Mutating a minibinder against a glycosyltransferase family 1 protein

The target is a glycosyltransferase family 1 protein from a Verrucomicrobiota bacterium.

Target sequence: MPTVVLSAFNVANFPEGGGHFWVYLQYVLGLRQLGCDVYWLEGFRTTGRVEEEEAALATFRERTEAYGLGGKLAVYLTHGHLAHGNGTPRRATW

Starting binder sequence: MPSMKILKKEEELVKFLEEILDASGGKLIVISLQVSEDSKEFRVKTKKGVEYIVKLGNGMFISTSQ

Predicted starting complex, target first:
């Protein structure tokens, strides 16, 4: 049985969003249907706004748990700078 | 057993990948579904000493060193 780590971004940082979540979930569920053991490794950009980040991660956990991903989920905290307005953001680093 | 692991450091990420790699018997596939300019390679080693290079980021990768 193959083991797959799905490396993803831009889901947990946008907890109200839908498009990326549903696309990645389709891959997870499809691979499971093929007999794979699937883990979701999510990159999450941090800016030091702890309360916002904790809320986003809680939402992400709740959404993924609703589809049976408990125990198969990991989030890697990366450093990033989210742009406001016309600024050019620096790229997140690992 | 937590439902969601939080990995705060590169060392923790490497350990996470190593544990999965060992549990899979060295048959791990890593898939990234987005293209990214911010990718990074990680050296991951099994308990038997076999080394793999895992490339993570917003890009799509399949990494096998065997």
């Amino acid at each position: 049985m193959p083991t797959v780590v799905l490396s993803a971004f831009n889901v947990a940082n946008f907890p109200e969003g839908g498009g990326h979540f549903w696309v990645y979930l389709q891959y997870v569920l499809g691979l499971r249907q093929l007999g794979c053991d699937v883990y979701w490794l999510e990159g999450f950009r941090t800016t030091g706004r702890v309360e916002e980040e904790e809320a986003a991660l809680a939402t992400f956990r709740e959404r993924t748990e609703a589809y049976g991903l408990g125990g198969k989920l990991a989030v890697y905290l990366t450093h990033g700078h989210l742009a406001h307005g016309n600024g050019t953001p620096r790229r997140a680093t690992w | 057993m937590p439902s969601m692991k939080i990995l705060k450091k590169e060392e923790e990420l490497v350990k996470f990948l190593e544990e999965i790699l060992d549990a899979s018997g060295g048959k791990l596939i890593v898939i990234s579904l987005q293209v990214s300019e911010d990718s990074k390679e990680f050296r991951v080693k099994t308990k038997k000493g076999v080394e793999y290079i895992v490339k993570l980021g917003n890009g799509m990768f399949i990494s096998t060193s065997q």

Nothing here is measured experimentally; all structures and binding effects are computed predictions.

The first variant changes binder Ile20 to Val, Ala23 to Lys and Gln34 to Ser. Predicted binding is essentially unchanged. In the binder's first helix, Ile20 rests against target Val5 and Tyr39, while the shorter valine keeps only Tyr39, which Lys23 also grazes. Position 34, on the second strand, makes only marginal contact either way. The starting design remains the template, the design on which variants are built and against which they are judged.

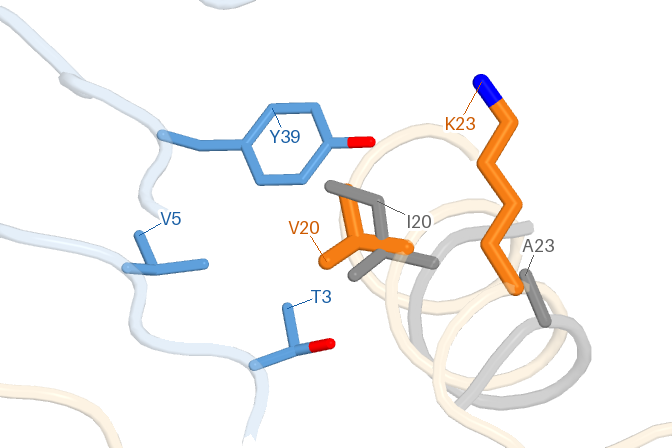
Ile20 to Val and Ala23 to Lys near target Thr3, Val5 and Tyr39, with old side chains gray, new ones orange and target residues blue. The close-ups each come from a single predicted structure, whose polar contacts are dashed; only those that persist from model to model count as bonds in the text.

The next variant takes Leu7 to Trp, Asp38 to Val and Gly57 to Glu. Predicted affinity falls sharply, and no reliable complex emerges. In the template, Leu7 on the first strand lies against target Ala74, Val75 and Tyr76, where tryptophan may be too bulky. Valine also cannot reproduce the salt bridge from Asp38 to target Arg91, so the cause is uncertain.

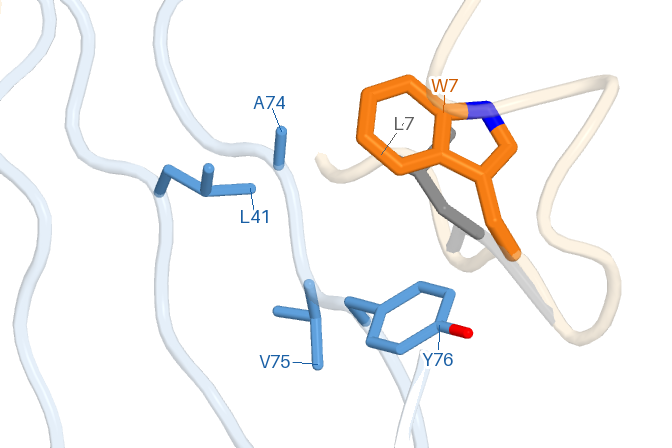
Leu7 to Trp beside target Leu41, Ala74, Val75 and Tyr76.

With Leu28 to Ser, Ile31 to Ser and Leu33 to Asp, the predicted effect is negative. The original side chains, in and just before the second strand, cover a largely nonpolar surface running from target Thr3 to Leu6 and on to Tyr24 and Tyr27. None of the polar replacements keeps a stable contact. The binder moves, and the strand loses its backbone hydrogen bonds to the target, suggesting that nonpolar packing supports this pairing.

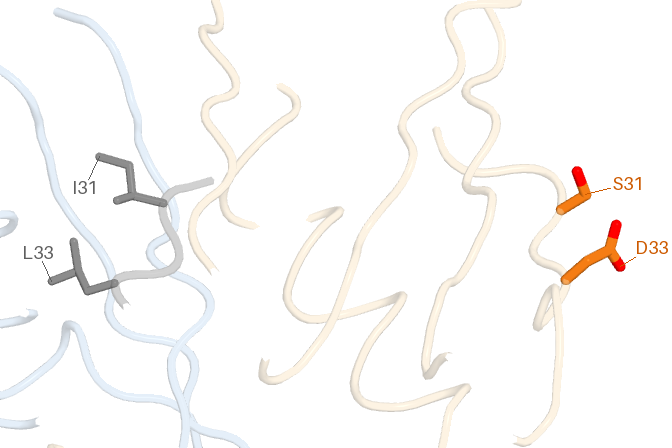
Ile31 to Ser and Leu33 to Asp, with the old binder overlaid on the new pose and no target residue near enough to draw.

A variant carrying Glu10 to Leu, Leu33 to His and Phe42 to Ser scores far below the template in the prediction. No dependable binding arrangement is found. Histidine is more polar than the leucine that sits against target Leu6, Tyr24 and Tyr27, and serine removes the ring that meets target Trp94. Either could matter, as could altering Glu10 at the edge of the interface.

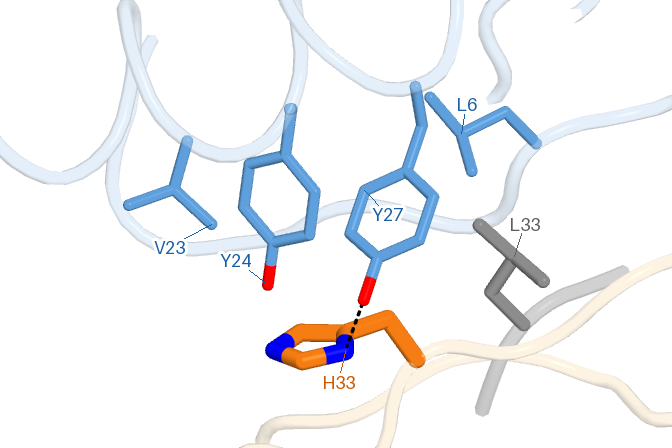
Leu33 to His among target Leu6, Val23, Tyr24 and Tyr27.

Combining Leu7 to Val, Ile31 to Glu and Leu33 to Phe reduces predicted binding. Val7 preserves the backbone bonds to target Val75 and Leu77, but its shorter side chain rests only against Tyr76. The binder is repositioned, and neither Glu31 nor Phe33 holds a contact. A charge facing target Val4 and Leu6 plausibly dislodges the strand, so this says little about phenylalanine itself.

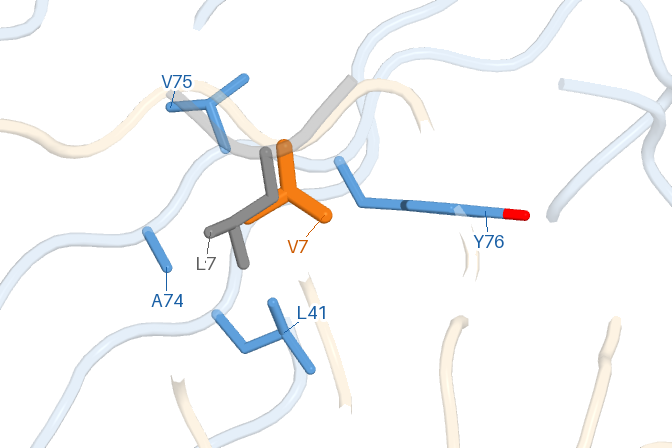
Leu7 to Val beside target Leu41, Ala74, Val75 and Tyr76.

When Lys5 goes to Arg, Leu7 to Trp and Lys9 to Asp, predicted affinity drops steeply. The complex cannot be modelled with confidence. Lys5 pairs with target Leu73 and Val75 through its backbone, which arginine could also do, and Lys9 only brushes target Tyr76. Trp7 is common to this variant and an earlier collapse, making crowding the likeliest explanation, although it is never tested alone.

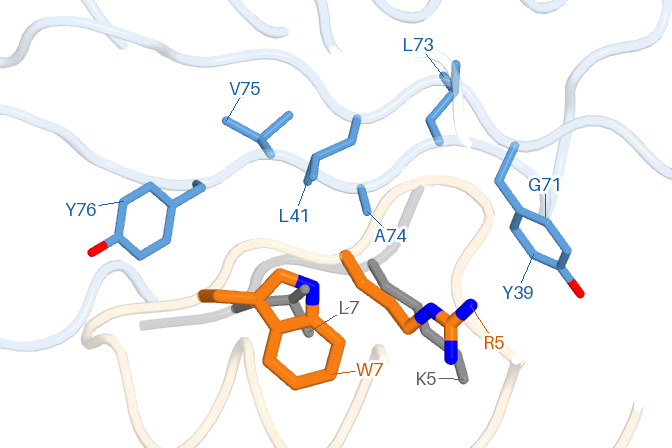
Leu7 to Trp and Lys5 to Arg along target Leu73, Ala74, Val75 and Tyr76.

Next come Leu13 to Asn, Ile29 to Val and Asp38 to Glu. This variant comes out behind in the prediction. Leu13 projects from the first helix onto target Leu41 and Tyr76, whereas asparagine merely skims Tyr76, a probable loss of nonpolar burial. Val29 retains the backbone bonds to target Thr3 and Val5. In the altered pose, Glu38 hydrogen-bonds to target His84 instead of pairing with Arg91.

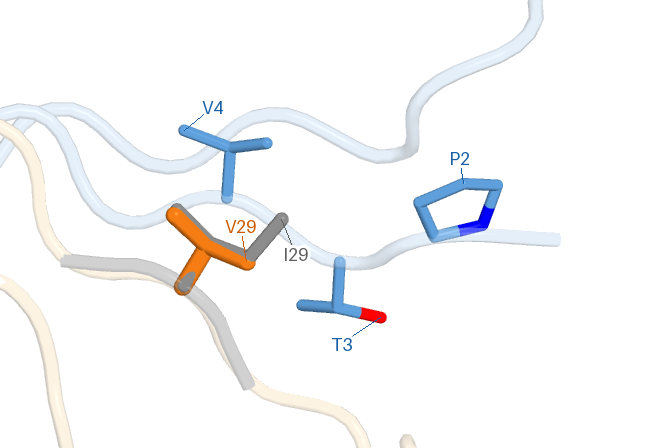
Ile29 to Val near target Pro2, Thr3 and Val4.

Changing Met4 to Gln, Ile31 to Leu and Ser32 to Phe has a negative predicted effect. Met4, just ahead of the first strand, occupies a pocket formed by target Leu57, Phe60, Arg61, Leu73 and Val75. Glutamine hydrogen-bonds to the Leu57 backbone but gives up packing with Leu57 and Phe60, probably a poor trade in so oily a site. Leu31 loses target Val4, while Phe32 gains contact with target Ser7.

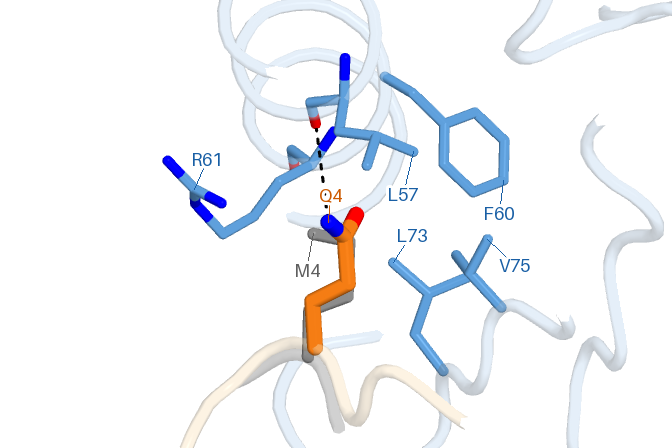
Met4 to Gln among target Leu57, Phe60, Arg61, Leu73 and Val75.

For Met4 to Glu, Ile29 to Leu and Gln34 to His, predicted affinity falls. Glu4 forms a salt bridge with target Arg61, but abandons the nonpolar pocket and approaches the like charge of target Glu65. The binder shifts, and its Ser3 loses hydrogen bonds to target Glu65 and Gly71. New packing by Leu29 with target Val4, and His34 with target Ala8 and Phe9, apparently cannot compensate.

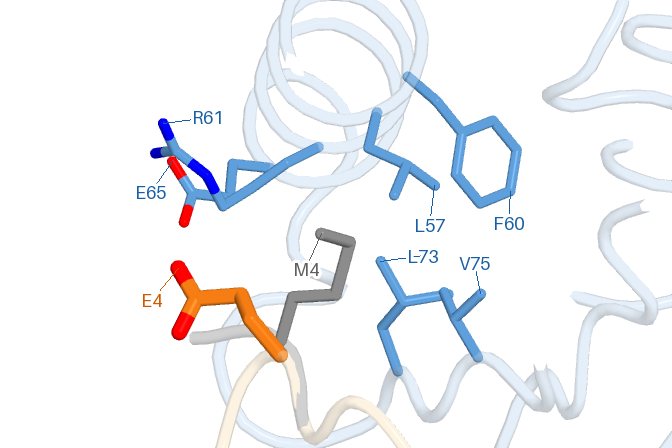
Met4 to Glu near target Leu57, Phe60, Arg61 and Glu65.

The following variant changes Lys9 to Ser, Phe16 to Trp and Leu28 to Met. Predicted affinity rises. From the first helix, Phe16 reaches only target Ala74, but the larger indole ring also spans Val5, Tyr39 and Leu41. Covering this nonpolar patch is the most plausible source of the gain, since Ser9 stays peripheral and Met28 keeps target Val5 while losing Thr3. Binder Leu33 also acquires a backbone bond to target Ser7. All three mutations enter the template.

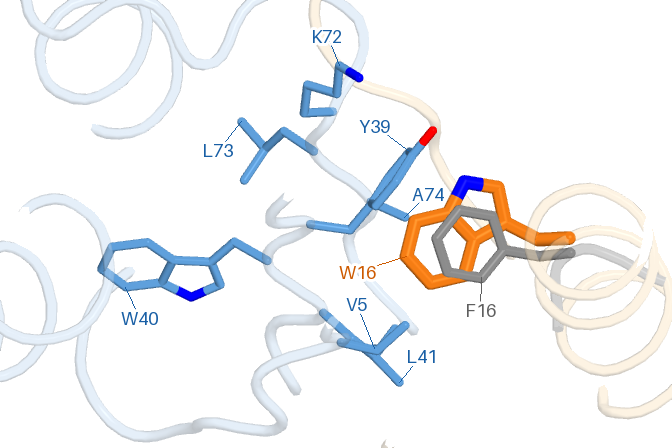
Phe16 to Trp against target Val5, Tyr39, Leu41 and Ala74.

On this template, Glu10 to Arg, Val30 to Leu and Phe42 to Ala reduce predicted binding. Arg10 remains at the margin near target Tyr76, and Leu30 makes firmer contact with target Val5. On the third strand, however, alanine cannot reach target Trp94 as Phe42 does, and the binder settles differently. Losing that large ring may cost both contact and support for the binder's fold.

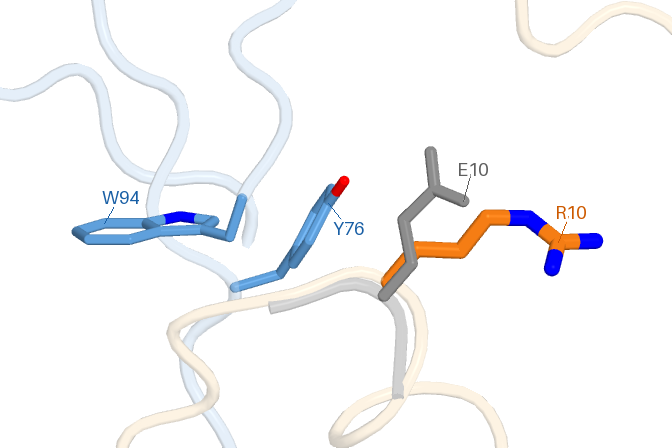
Glu10 to Arg near target Tyr76 and Trp94.

With Pro2 to Gln, Ile29 to Ser and Val30 to Leu, the design comes out behind in the prediction. Gln2, like the proline, only grazes target Gly71. Ser29 keeps its backbone bonds, and Leu30 again meets target Val5. These local contacts do not explain the decline, though farther away binder Asp38 loses its salt bridge and binder Leu56 leaves target Trp94.

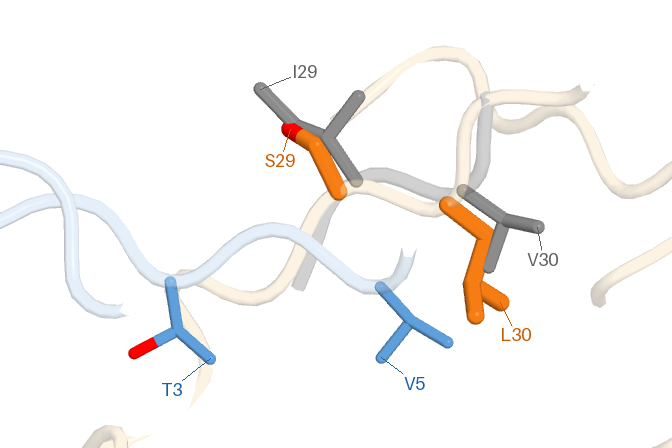
Ile29 to Ser and Val30 to Leu beside target Thr3 and Val5.

Another variant takes Glu10 to Gly, Gly59 to Ser and Ser63 to Met. Its predicted effect is negative. All three positions have only glancing contacts in the template, and Gly10 and Met63 lose even those as the binder moves. Glycine may loosen the first helix, but the contacts offer no clear cause.

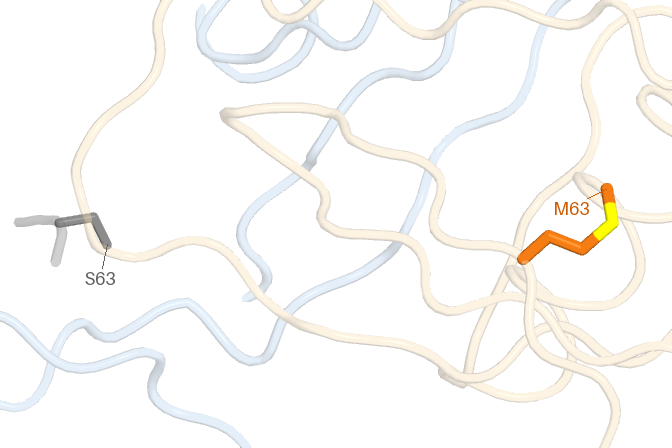
Ser63 to Met, with the old binder overlaid on the new pose and no target residue near enough to draw.

Mutating Ser9 to Pro, Trp16 to Leu and Leu33 to Ile greatly reduces predicted binding. The model yields no trustworthy complex. Leucine is probably too small to cover the patch beneath Trp16. Isoleucine branches closer to the backbone and may fit target Leu6, Tyr24 and Tyr27 poorly, while proline constrains the loop before the helix. Their effects cannot be separated.

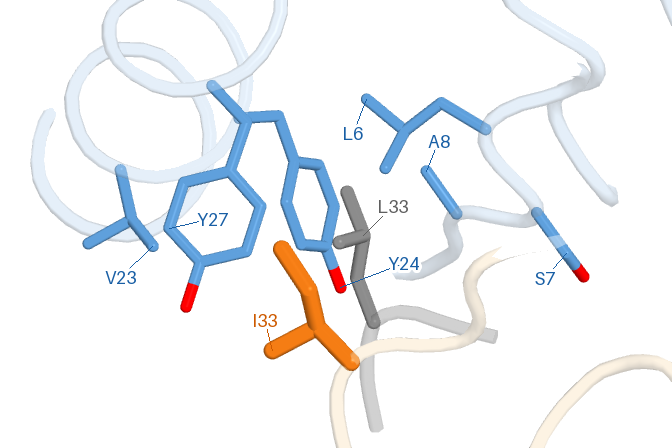
Leu33 to Ile among target Leu6, Ser7, Tyr24 and Tyr27.

The combination of Leu13 to Asn, Leu33 to Met and Leu56 to Gln scores below the template in the prediction. Met33 keeps the leucine's contacts and adds target Ala8. By contrast, Asn13 loses target Leu41, the loop residue Gln56 loses target Trp94, and the binder is displaced. The two polar substitutions are the likelier liabilities, since both replace leucines on a nonpolar surface.

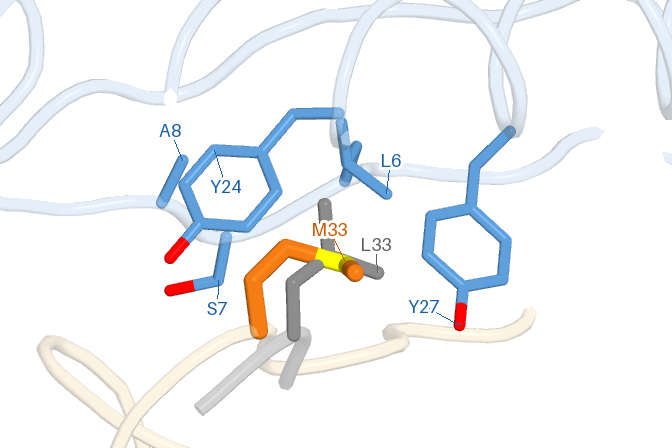
Leu33 to Met among target Leu6, Ala8, Tyr24 and Tyr27.

Next are Leu33 to Phe, Val35 to Pro and Glu37 to Leu. Predicted binding is improved. Phe33, now with Ile31 intact, sits against target Leu6, Tyr24 and Tyr27, where an aromatic ring should suit the tyrosines. Pro35 meets target Phe9, which the valine does not, and Leu37 brushes target Tyr76. As the binder adjusts, its Ser32 gains hydrogen bonds to target Ser7, although the Asp38 salt bridge disappears. No single mutation can claim the gain, and all three join the template.

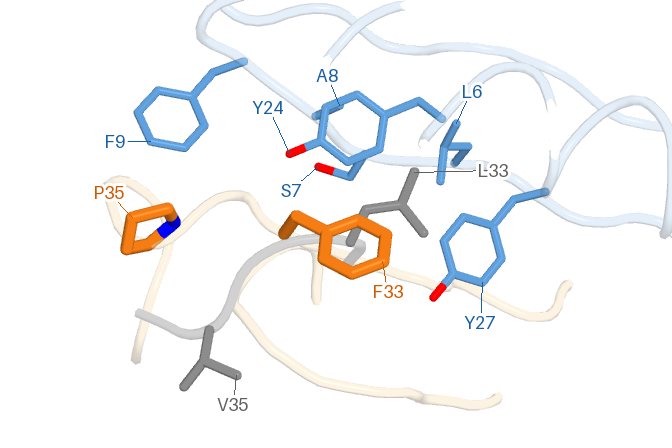
Leu33 to Phe and Val35 to Pro near target Leu6, Phe9, Tyr24 and Tyr27.

With Leu17 to Phe, Ile20 to Val and Gln34 to Ser, predicted affinity falls sharply. Phe17 gains target Leu41, while Val20 again loses target Val5. Gln34 in this template lies against target Ser7 and Phe9 and hydrogen-bonds to the Ala8 backbone; serine only skims them. The same Val20 and Ser34 are tolerated in the first variant, so either Gln34 matters more now that it is engaged or Phe17 disturbs the packing.

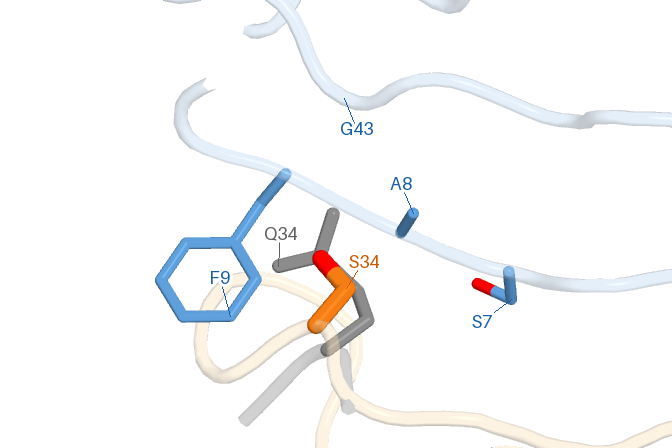
Gln34 to Ser beside target Ser7, Ala8 and Phe9.

A variant with Ser32 to Asp, Gln34 to Ser and Asp38 to Glu comes out far behind in the prediction. Asp32 still hydrogen-bonds to target Ser7, but no longer to its backbone. Ser34 holds target Ala8 and Phe9 yet loses Ser7, and binder Leu56 lets go of target Ser7 and Leu41. Position 38 makes no lasting contact either way, so disruption around Ser7 is the probable cause.

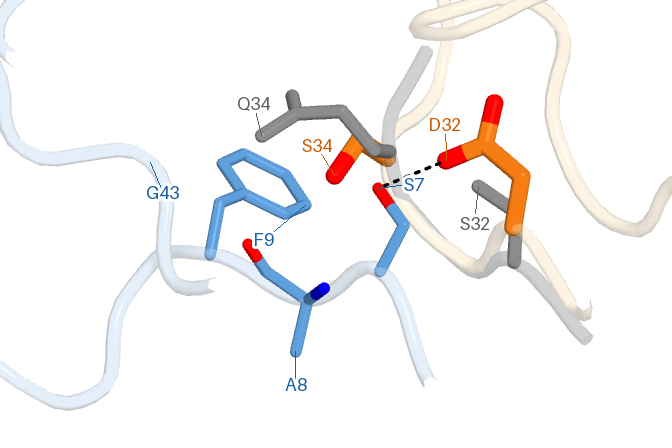
Gln34 to Ser and Ser32 to Asp near target Ser7, Ala8 and Phe9.

For Ser3 to Lys, Met28 to Phe and Pro35 to Asp, the predicted effect is negative. Despite its complementary charge, Lys3 forms no salt bridge with target Glu65, and the serine's hydrogen bonds to Glu65 and Gly71 are lost. Asp35 leaves target Phe9. Phe28 adds target Thr3, but binder Trp16 loses target Val5, perhaps through competition between the two rings.

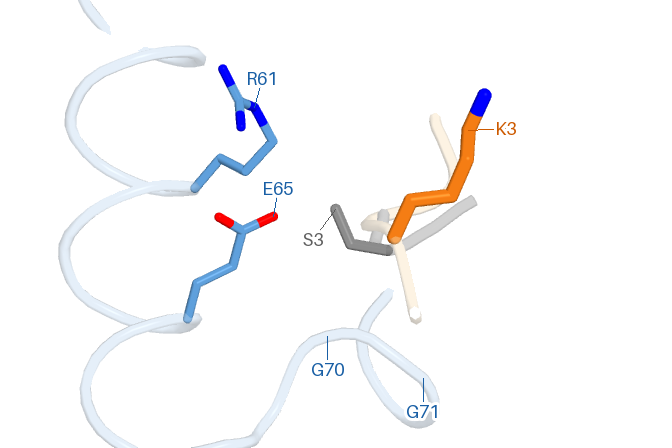
Ser3 to Lys near target Arg61, Glu65, Gly70 and Gly71.

The best design is therefore the template carrying Lys9 to Ser, Phe16 to Trp, Leu28 to Met, Leu33 to Phe, Val35 to Pro and Glu37 to Leu. It scores far above the starting design in the prediction, and its interface is modelled with confidence.

Final binder sequence: MPSMKILKSEEELVKWLEEILDASGGKMIVISFQPSLDSKEFRVKTKKGVEYIVKLGNGMFISTSQ

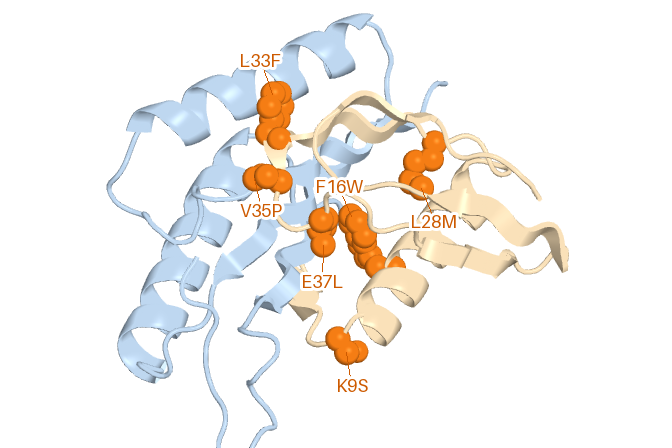
The final complex, with the target pale blue, the binder pale orange and side chains that differ from the start shown as orange spheres.

The predictions favor a binder that pairs with two target strands: binder residues 5 to 7 along target Leu73 to Leu77, and binder residues 29 to 33 along target Thr3 to Ser7. Nonpolar side chains back up these pairings, with Met4 in the pocket by target Phe60, a medium-sized Leu7 against target Tyr76, Ile31 against target Val4, and Phe33 by target Tyr24 and Tyr27. The helix supplies Leu13, Ile20 and a broad Trp16 over the patch around target Tyr39 and Leu41. At the edges, binder Ser3, Ser32 and Gln34 provide hydrogen bonds, and Pro35 meets target Phe9.

Because mutations always come in groups, individual preferences remain inferences. The predictions disfavor polar or charged residues at binder positions 4, 13, 31 and 33, tryptophan at 7, and small replacements for Phe42 or Trp16. They also argue against shortening Gln34 once it is engaged, and against trading buried nonpolar contact for a salt bridge.